User: The target is a DUF7344 domain-containing protein from Halobacteriales, possibly just one domain of it, and the binder is a nanobody.

Target sequence: MAVEHGEGLPGHVVDDLLASPRRRRLLGILRREDRPVCLTELATELAAAGPDGSTEAVSAAERRAVEARLREEDVPKLLATDVVAYDSTLDALSLSGSAAQVEPRLADEP

Starting nanobody: QVQLVESGGGMVQPGGSLRLSCAASGFTFDDVIMSWVRRAPGKGPEWVSTIGPGGSYIDYADSVKGRFTISRDNAKNTLYLQMNSLKPEDTALYYCAKFDWRDGTLDVYWGQGTQVTVSS

Folding the sequences together gives this model.
């Protein structure tokens, strides 16, 4: 299935996507960076404690665990709804056509 | 070459049931994440359910939880979606999709879909 045009996501789909604190923070990072962000960078930031947490303190095991959850649980949902796009060369995510429907609800994210 | 062929769609009355199948070929079915996604008329795509390799992880959208059951038969390379207590809002084209993480990259493939219509 190719997603060629933005179509309106049903409201309950947006609610389901934003029910996960991890997905909310992930989408907030993508909005703030306004560029493709590789999954390793995303996982490291998501594993860090709060906004003041140091990514230098994130162990490889912590990063790998978060990265596995992103790849298995979050990326399929976000791609399926066209909220994010995946760049296979960079192994990176960016916001995509349906992101406009979720962005206003990310006021408290980075 | 990768093929995903959905079947089992049709027209049913509210409260009815359908079982969708997705026959897979051209890849190692056992090793990949599989999902069902649907697109209602005039709406954007909605993730429905995901099942991990070997069936170790299963999740559902809240809108279908308790009514739909995803499963896989790795011996037959087939993904299933059992849909019970169907409602008019379940009317959609239903796609299966593979999410195959290989060599640090994602290979995604979508089927062509099977139509489910729930109406009185």
């Amino acid at each position: 299935m190719a997603v060629e045009h933005g179509e309106g996501l049903p409201g309950h789909v947006v609610d389901d996507l934003l029910a996960s604190p991890r997905r909310r923070r992930l989408l907030g990072i993508l909005r703030r960076e306004d560029r493709p962000v590789c999954l390793t960078e995303l996982a490291t930031e998501l594993a860090a404690a709060g906004p003041d947490g140091s990514t230098e303190a994130v162990s490889a095991a912590e990063r790998r665990a978060v990265e596995a959850r992103l790849r298995e649980e979050d990326v399929p949902k976000l791609l399926a709804t066209d909220v994010v796009a995946y760049d296979s060369t960079l192994d990176a995510l960016s916001l995509s056509g349906s992101a406009a429907q979720v962005e206003p609800r990310l006021a408290d994210e980075p | 070459q990768v093929q995903l062929v959905e079947s089992g769609g049709g027209m049913v009355q509210p409260g009815g049931s359908l079982r969708l199948s997705c026959a897979a070929s051209g890849f190692t079915f056992d090793d990949v994440i599989m999902s069902w996604v649907r697109r209602a008329p005039g709406k954007g795509p909605e993730w429905v359910s995901t099942i991990g390799p070997g069936g170790s992880y299963i999740d559902y959208a809240d809108s279908v939880k308790g009514r739909f059951t995803i499963s896989r038969d790795n011996a037959k390379n087939t993904l299933y979606l059992q849909m019970n207590s169907l409602k008019p809002e379940d009317t959609a084209l239903y796609y299966c999709a593979k999410f195959d993480w290989r060599d640090g990259t994602l290979d995604v493939y979508w089927g062509q879909g099977t139509q489910v219509t729930v109406s009185s």

Where do they meet?

Reply: The site centres on the target's helical stretch from R71 to T81, with L39, the strand residue Y86 and part of the N-terminal region. The nanobody covers it with both CDR loops and framework. Numbering runs sequentially along each chain, without an antibody scheme. All structures here are computed, so every effect on binding is a prediction rather than a measurement.

User: Each step builds on the best design so far, the incumbent. What does W101H do to the starting nanobody?

Reply: Predicted affinity decreases sharply, so the starting design stays. In CDR3, W101 lies against target L39, R71, V75 and Y86 and hydrogen-bonds to the R71 backbone. The histidine variant cannot be placed reliably, leaving its contacts unknown, but its smaller, more polar ring probably covers this largely nonpolar patch poorly.

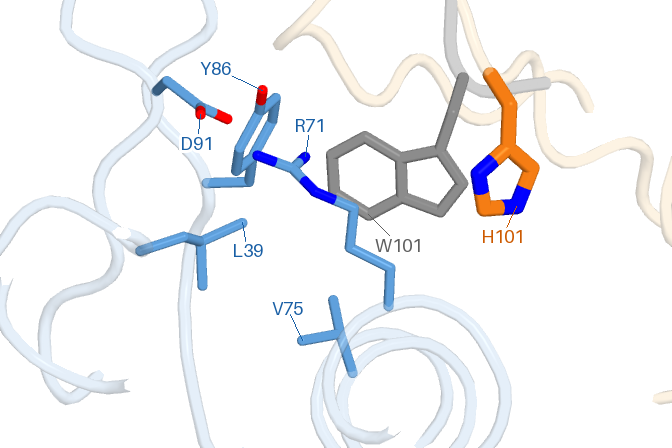
W101H, with the old side chain in gray, the new one in orange, and target L39, R71, V75, Y86 and D91 in blue. In every panel, a dashed line is a polar contact in that particular model; some don't hold up in repeat predictions, and the text doesn't count them.

User: What about T105R, also in CDR3?

Reply: The modelled interaction gets stronger, and T105R is carried forward. Threonine rests against target S88. Arginine keeps that contact and adds a hydrogen bond to the S88 backbone, which may account for the gain in this design.

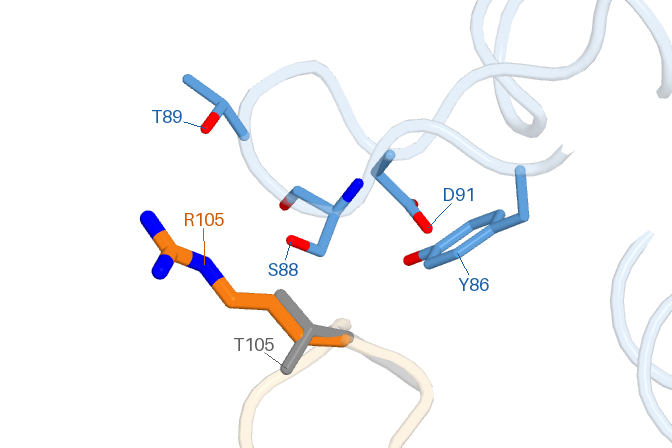
T105R beside target Y86, S88, T89 and D91.

User: How do F29V, D31E and S56G fare together?

Reply: Predicted affinity increases, and all three join the incumbent. Positions 29 and 31 in CDR1 and 56 in CDR2 have no lasting contact with the target before or after. The contacts therefore don't explain the gain, and no single replacement can take the credit.

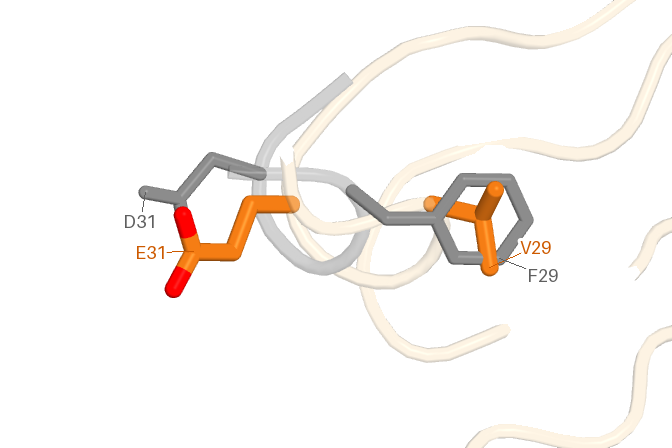
F29V and D31E, with no target residue near enough to draw.

User: What happens with Y57Q?

Reply: The modelled interaction gets weaker, so Y57 stays. This CDR2 tyrosine leans on target E72 and E73, whereas glutamine offers only a hydrogen bond to E73. The ring's broad surface appears to be worth more here than that polar link.

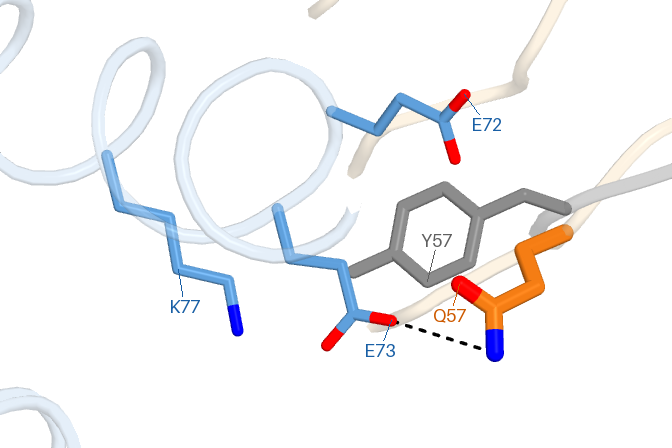
Y57Q near target E72, E73 and K77.

User: And L106Y in CDR3?

Reply: It brings a large decrease in predicted affinity and is dropped. Leucine touches target Y86 and hydrogen-bonds to it through the backbone. Tyrosine keeps both contacts and also reaches target L39, R71 and V75, bonding to the R71 backbone.

Meanwhile, binder W101 loses its L39 contact and its own bond to R71, and binder Y57 loses target E72. The new ring seems to compete with the tryptophan for one patch, so its extra contacts come at its neighbours' expense.

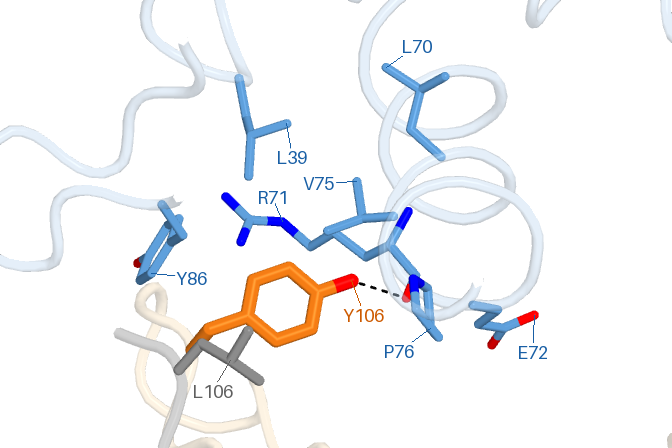
L106Y among target residues including L39, R71, V75 and Y86.

User: What comes of combining I33E, Y57N and G104E?

Reply: The modelled interaction gets much weaker, and the incumbent stands. Beforehand, I33 in CDR1 touches target E72, binder Y57 meets E72 and E73, and G104 in CDR3 has a backbone hydrogen bond to target Y86. No dependable arrangement emerges for the variant. Adding glutamates near target E72 and D91 could cause repulsion, but this step cannot separate the three replacements.

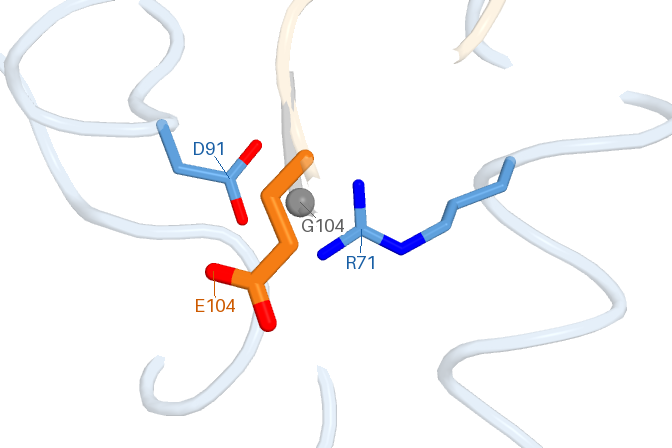
G104E with target R71 and D91.

User: What does T50Q do in CDR2?

Reply: It increases predicted affinity and becomes part of the incumbent. Threonine only grazes target E72, while the longer glutamine hydrogen-bonds to that residue's backbone. Elsewhere, binder W47 gains contact with target A80, and binder R105 with target D91. The amide plausibly bridges a gap and helps the surrounding interface settle.

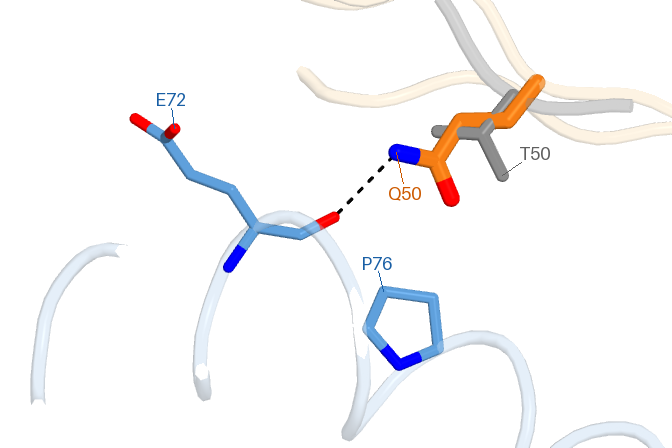
T50Q next to target E72 and P76.

User: How about M34V?

Reply: Predicted affinity is essentially unchanged, and the incumbent keeps M34. Neither side chain at this CDR1 position engages the target consistently, which fits the neutral result.

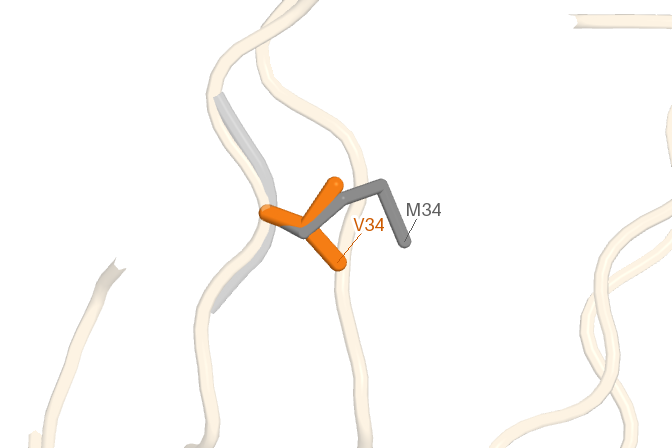
M34V, with no target residue close enough to appear.

User: What is the effect of W101F?

Reply: Predicted affinity decreases, so tryptophan remains. Phenylalanine still touches target R71 but gives up L39, V75 and Y86, and it has no ring NH to donate to the R71 backbone. Binder R105 also stops resting against target S88 and gains a hydrogen bond to the T89 backbone. An aromatic ring alone seems insufficient at position 101.

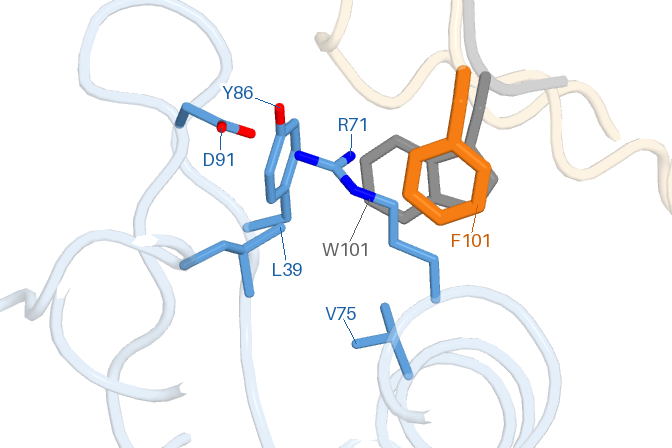
W101F with target L39, R71, V75, Y86 and D91.

User: And Q50W?

Reply: The modelled interaction becomes far weaker, and Q50 is retained. Tryptophan trades the hydrogen bond to the target's E72 backbone for contacts with E73 and K77, while binder W47 loses target A80. Since glutamine outperforms both threonine and tryptophan, this position probably needs reach and a well-placed polar group without much bulk.

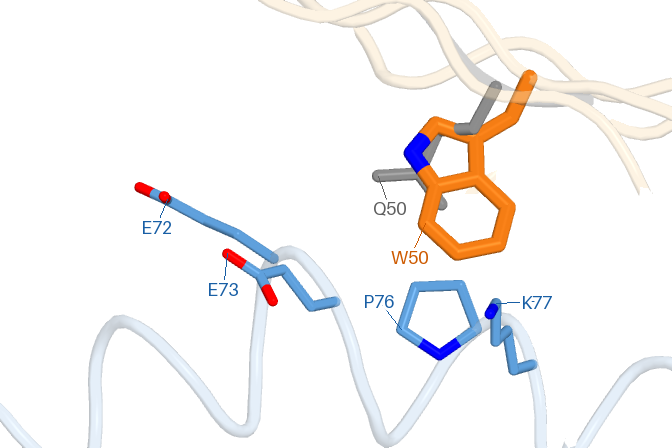
Q50W beside target E72, E73, P76 and K77.

User: What does the step with D107S show?

Reply: A stronger modelled interaction, so S107 enters the incumbent. Neither aspartate nor serine at this CDR3 position makes a persistent target contact, so the contacts offer no explanation. Removing a negative charge might help against an acidic target, but that is conjecture.

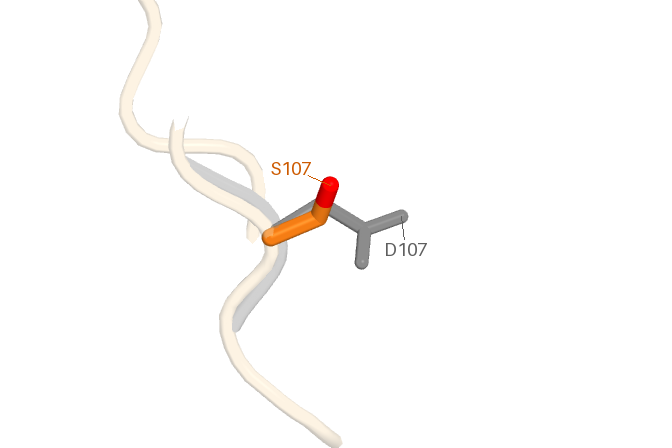
D107S, with no target residue within drawing range.

User: What if R105T restores the original threonine?

Reply: Predicted affinity stays about level, and the incumbent keeps R105. Threonine holds the contact with target D91 but loses both the packing and the hydrogen bond at S88. Arginine's earlier advantage thus seems to depend on the surrounding design, and the S88 bond looks dispensable in this one.

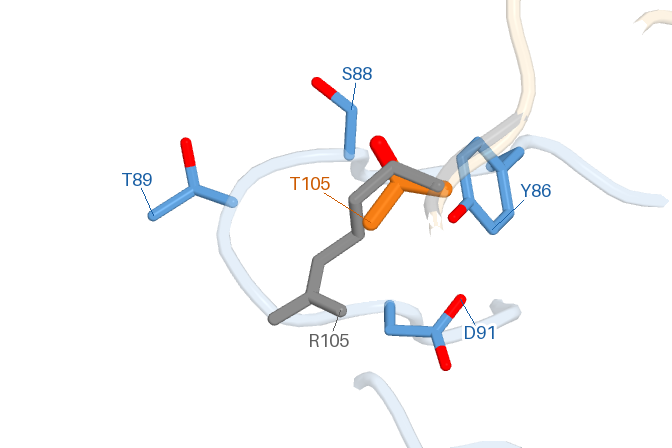
R105T near target Y86, S88, T89 and D91.

User: How does L106G turn out?

Reply: Predicted affinity decreases steeply, so leucine stays. The backbone hydrogen bond to target Y86 survives, but the side-chain packing on Y86 disappears, and binder R105 loses target D91. Glycine may also loosen the loop. Together with L106Y, this suggests a need for enough nonpolar bulk to meet the target without crowding binder W101.

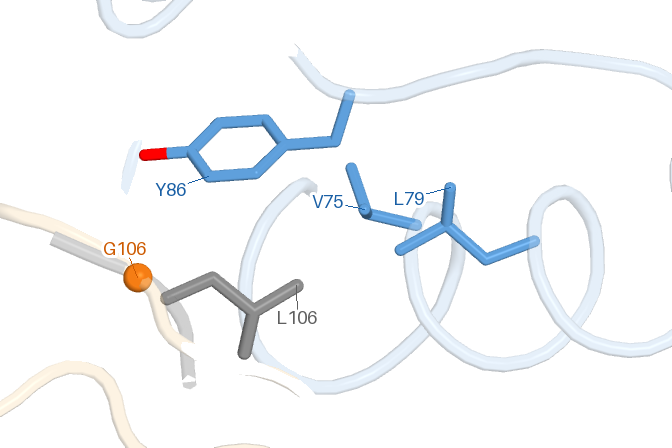
L106G with target V75, L79 and Y86.

User: What about Y57S, W101H and R105T in one step?

Reply: Together they make the modelled interaction much weaker, and none is kept. Binder Y57 touches only target E73 in the incumbent, and serine loses that. Histidine packs against and hydrogen-bonds to target R71, including its backbone, but misses L39, V75 and Y86. Threonine again retains target D91 and gives up S88.

Alone, R105T is neutral and W101H is very costly in the starting design. Histidine is therefore a likely contributor, though the share due to Y57S is unknown.

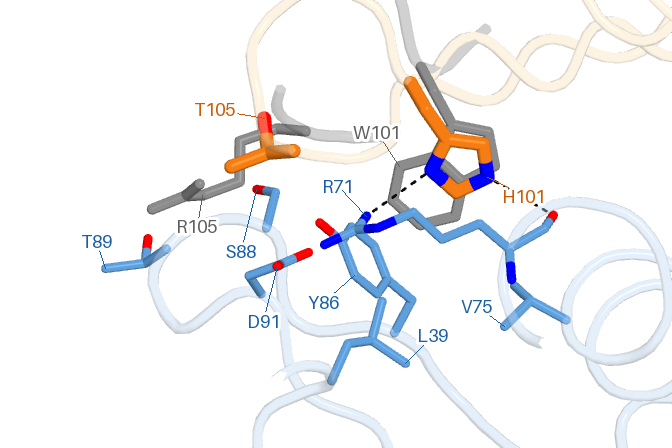
W101H and R105T with target residues including L39, R71, V75, Y86, S88 and D91.

User: What does W101E do?

Reply: The decrease in predicted affinity is large, and the incumbent is unchanged. The variant has no trustworthy bound position to compare with tryptophan's hold on target L39, R71, V75 and Y86. Glutamate might seem a partner for R71, but it cannot donate a hydrogen bond to the backbone, and burying its charge against nonpolar groups is probably costly.

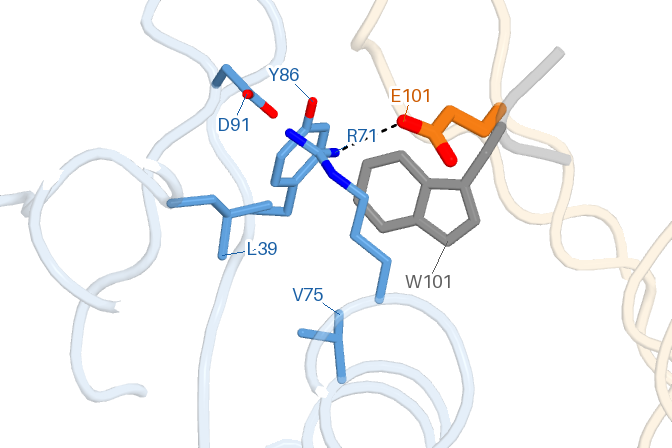
W101E alongside target L39, R71, V75, Y86 and D91.

User: And I33D on its own?

Reply: The modelled interaction gets far weaker, so I33 remains. Isoleucine sits against target E72, whereas aspartate makes no sustained contact. A new contact between binder Q50 and target P76 does not compensate. Lost packing and repulsion from E72 are both plausible causes, since even a glutamate has a hydrocarbon stem that a nonpolar neighbour can rest on.

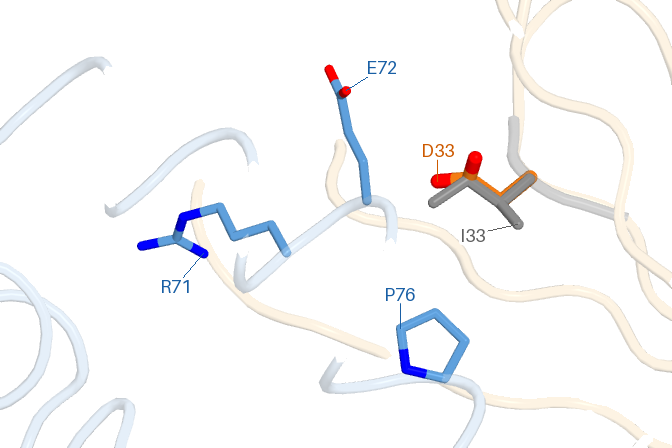
I33D near target R71, E72 and P76.

User: What follows from I33S, Y57G and D59G together?

Reply: Predicted affinity decreases greatly, and the set is discarded. Binder position 33 loses target E72, position 57 loses E73, and position 59 in CDR2 loses its salt bridge to K77. The small replacements apparently cannot reach the helix, although their individual costs are unresolved.

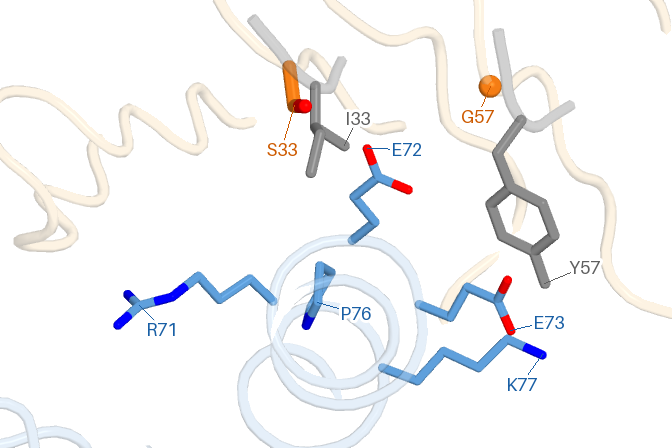
I33S and Y57G with target R71, E72, E73, P76 and K77.

User: Which design is best overall?

Reply: It is the incumbent carrying F29V, D31E, T50Q, S56G, T105R and D107S. Its predicted affinity is much higher than the starting nanobody's, and its interface is modelled with confidence.

Final nanobody: QVQLVESGGGMVQPGGSLRLSCAASGFTVDEVIMSWVRRAPGKGPEWVSQIGPGGGYIDYADSVKGRFTISRDNAKNTLYLQMNSLKPEDTALYYCAKFDWRDGRLSVYWGQGTQVTVSS

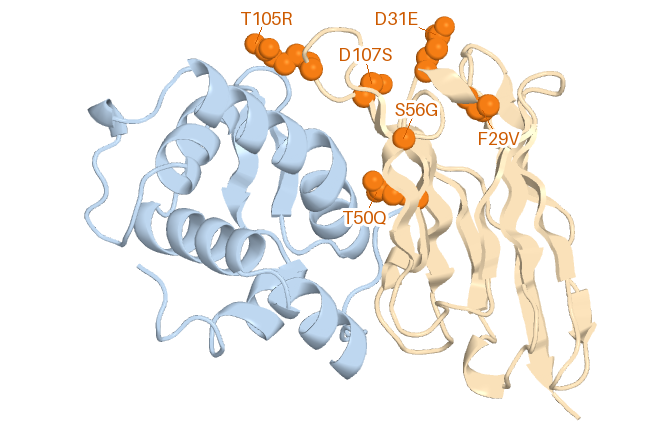
The whole final complex, with the target in pale blue, the binder in pale orange and side chains that differ from the start as orange spheres.

User: What does this target want from a binder?

Reply: In CDR3, the predictions favor tryptophan at 101, covering target L39, R71, V75 and Y86 while bonding to the R71 backbone. Beside it they favor a medium-sized nonpolar residue, leucine, at 106. Binder position 105 accepts arginine or threonine in the final design, and serine is preferred to aspartate at 107.

Along the target helix, they favor the binder's nonpolar I33 against E72, its slender, polar Q50 reaching the E72 backbone, and its aromatic Y57 against E73. The final model also keeps binder D59 paired with target K77, binder F99 on target P76 and L79, and framework P45, E46 and W47 against target A80, H12 and K77 respectively, though no step tests these individually.

The predictions argue against acidic residues at binder positions 33 and 101, smaller rings at 101, large aromatics at 50 or 106, and trimming away the side chains that meet the target's helix or Y86. A new contact is best judged together with whatever it displaces.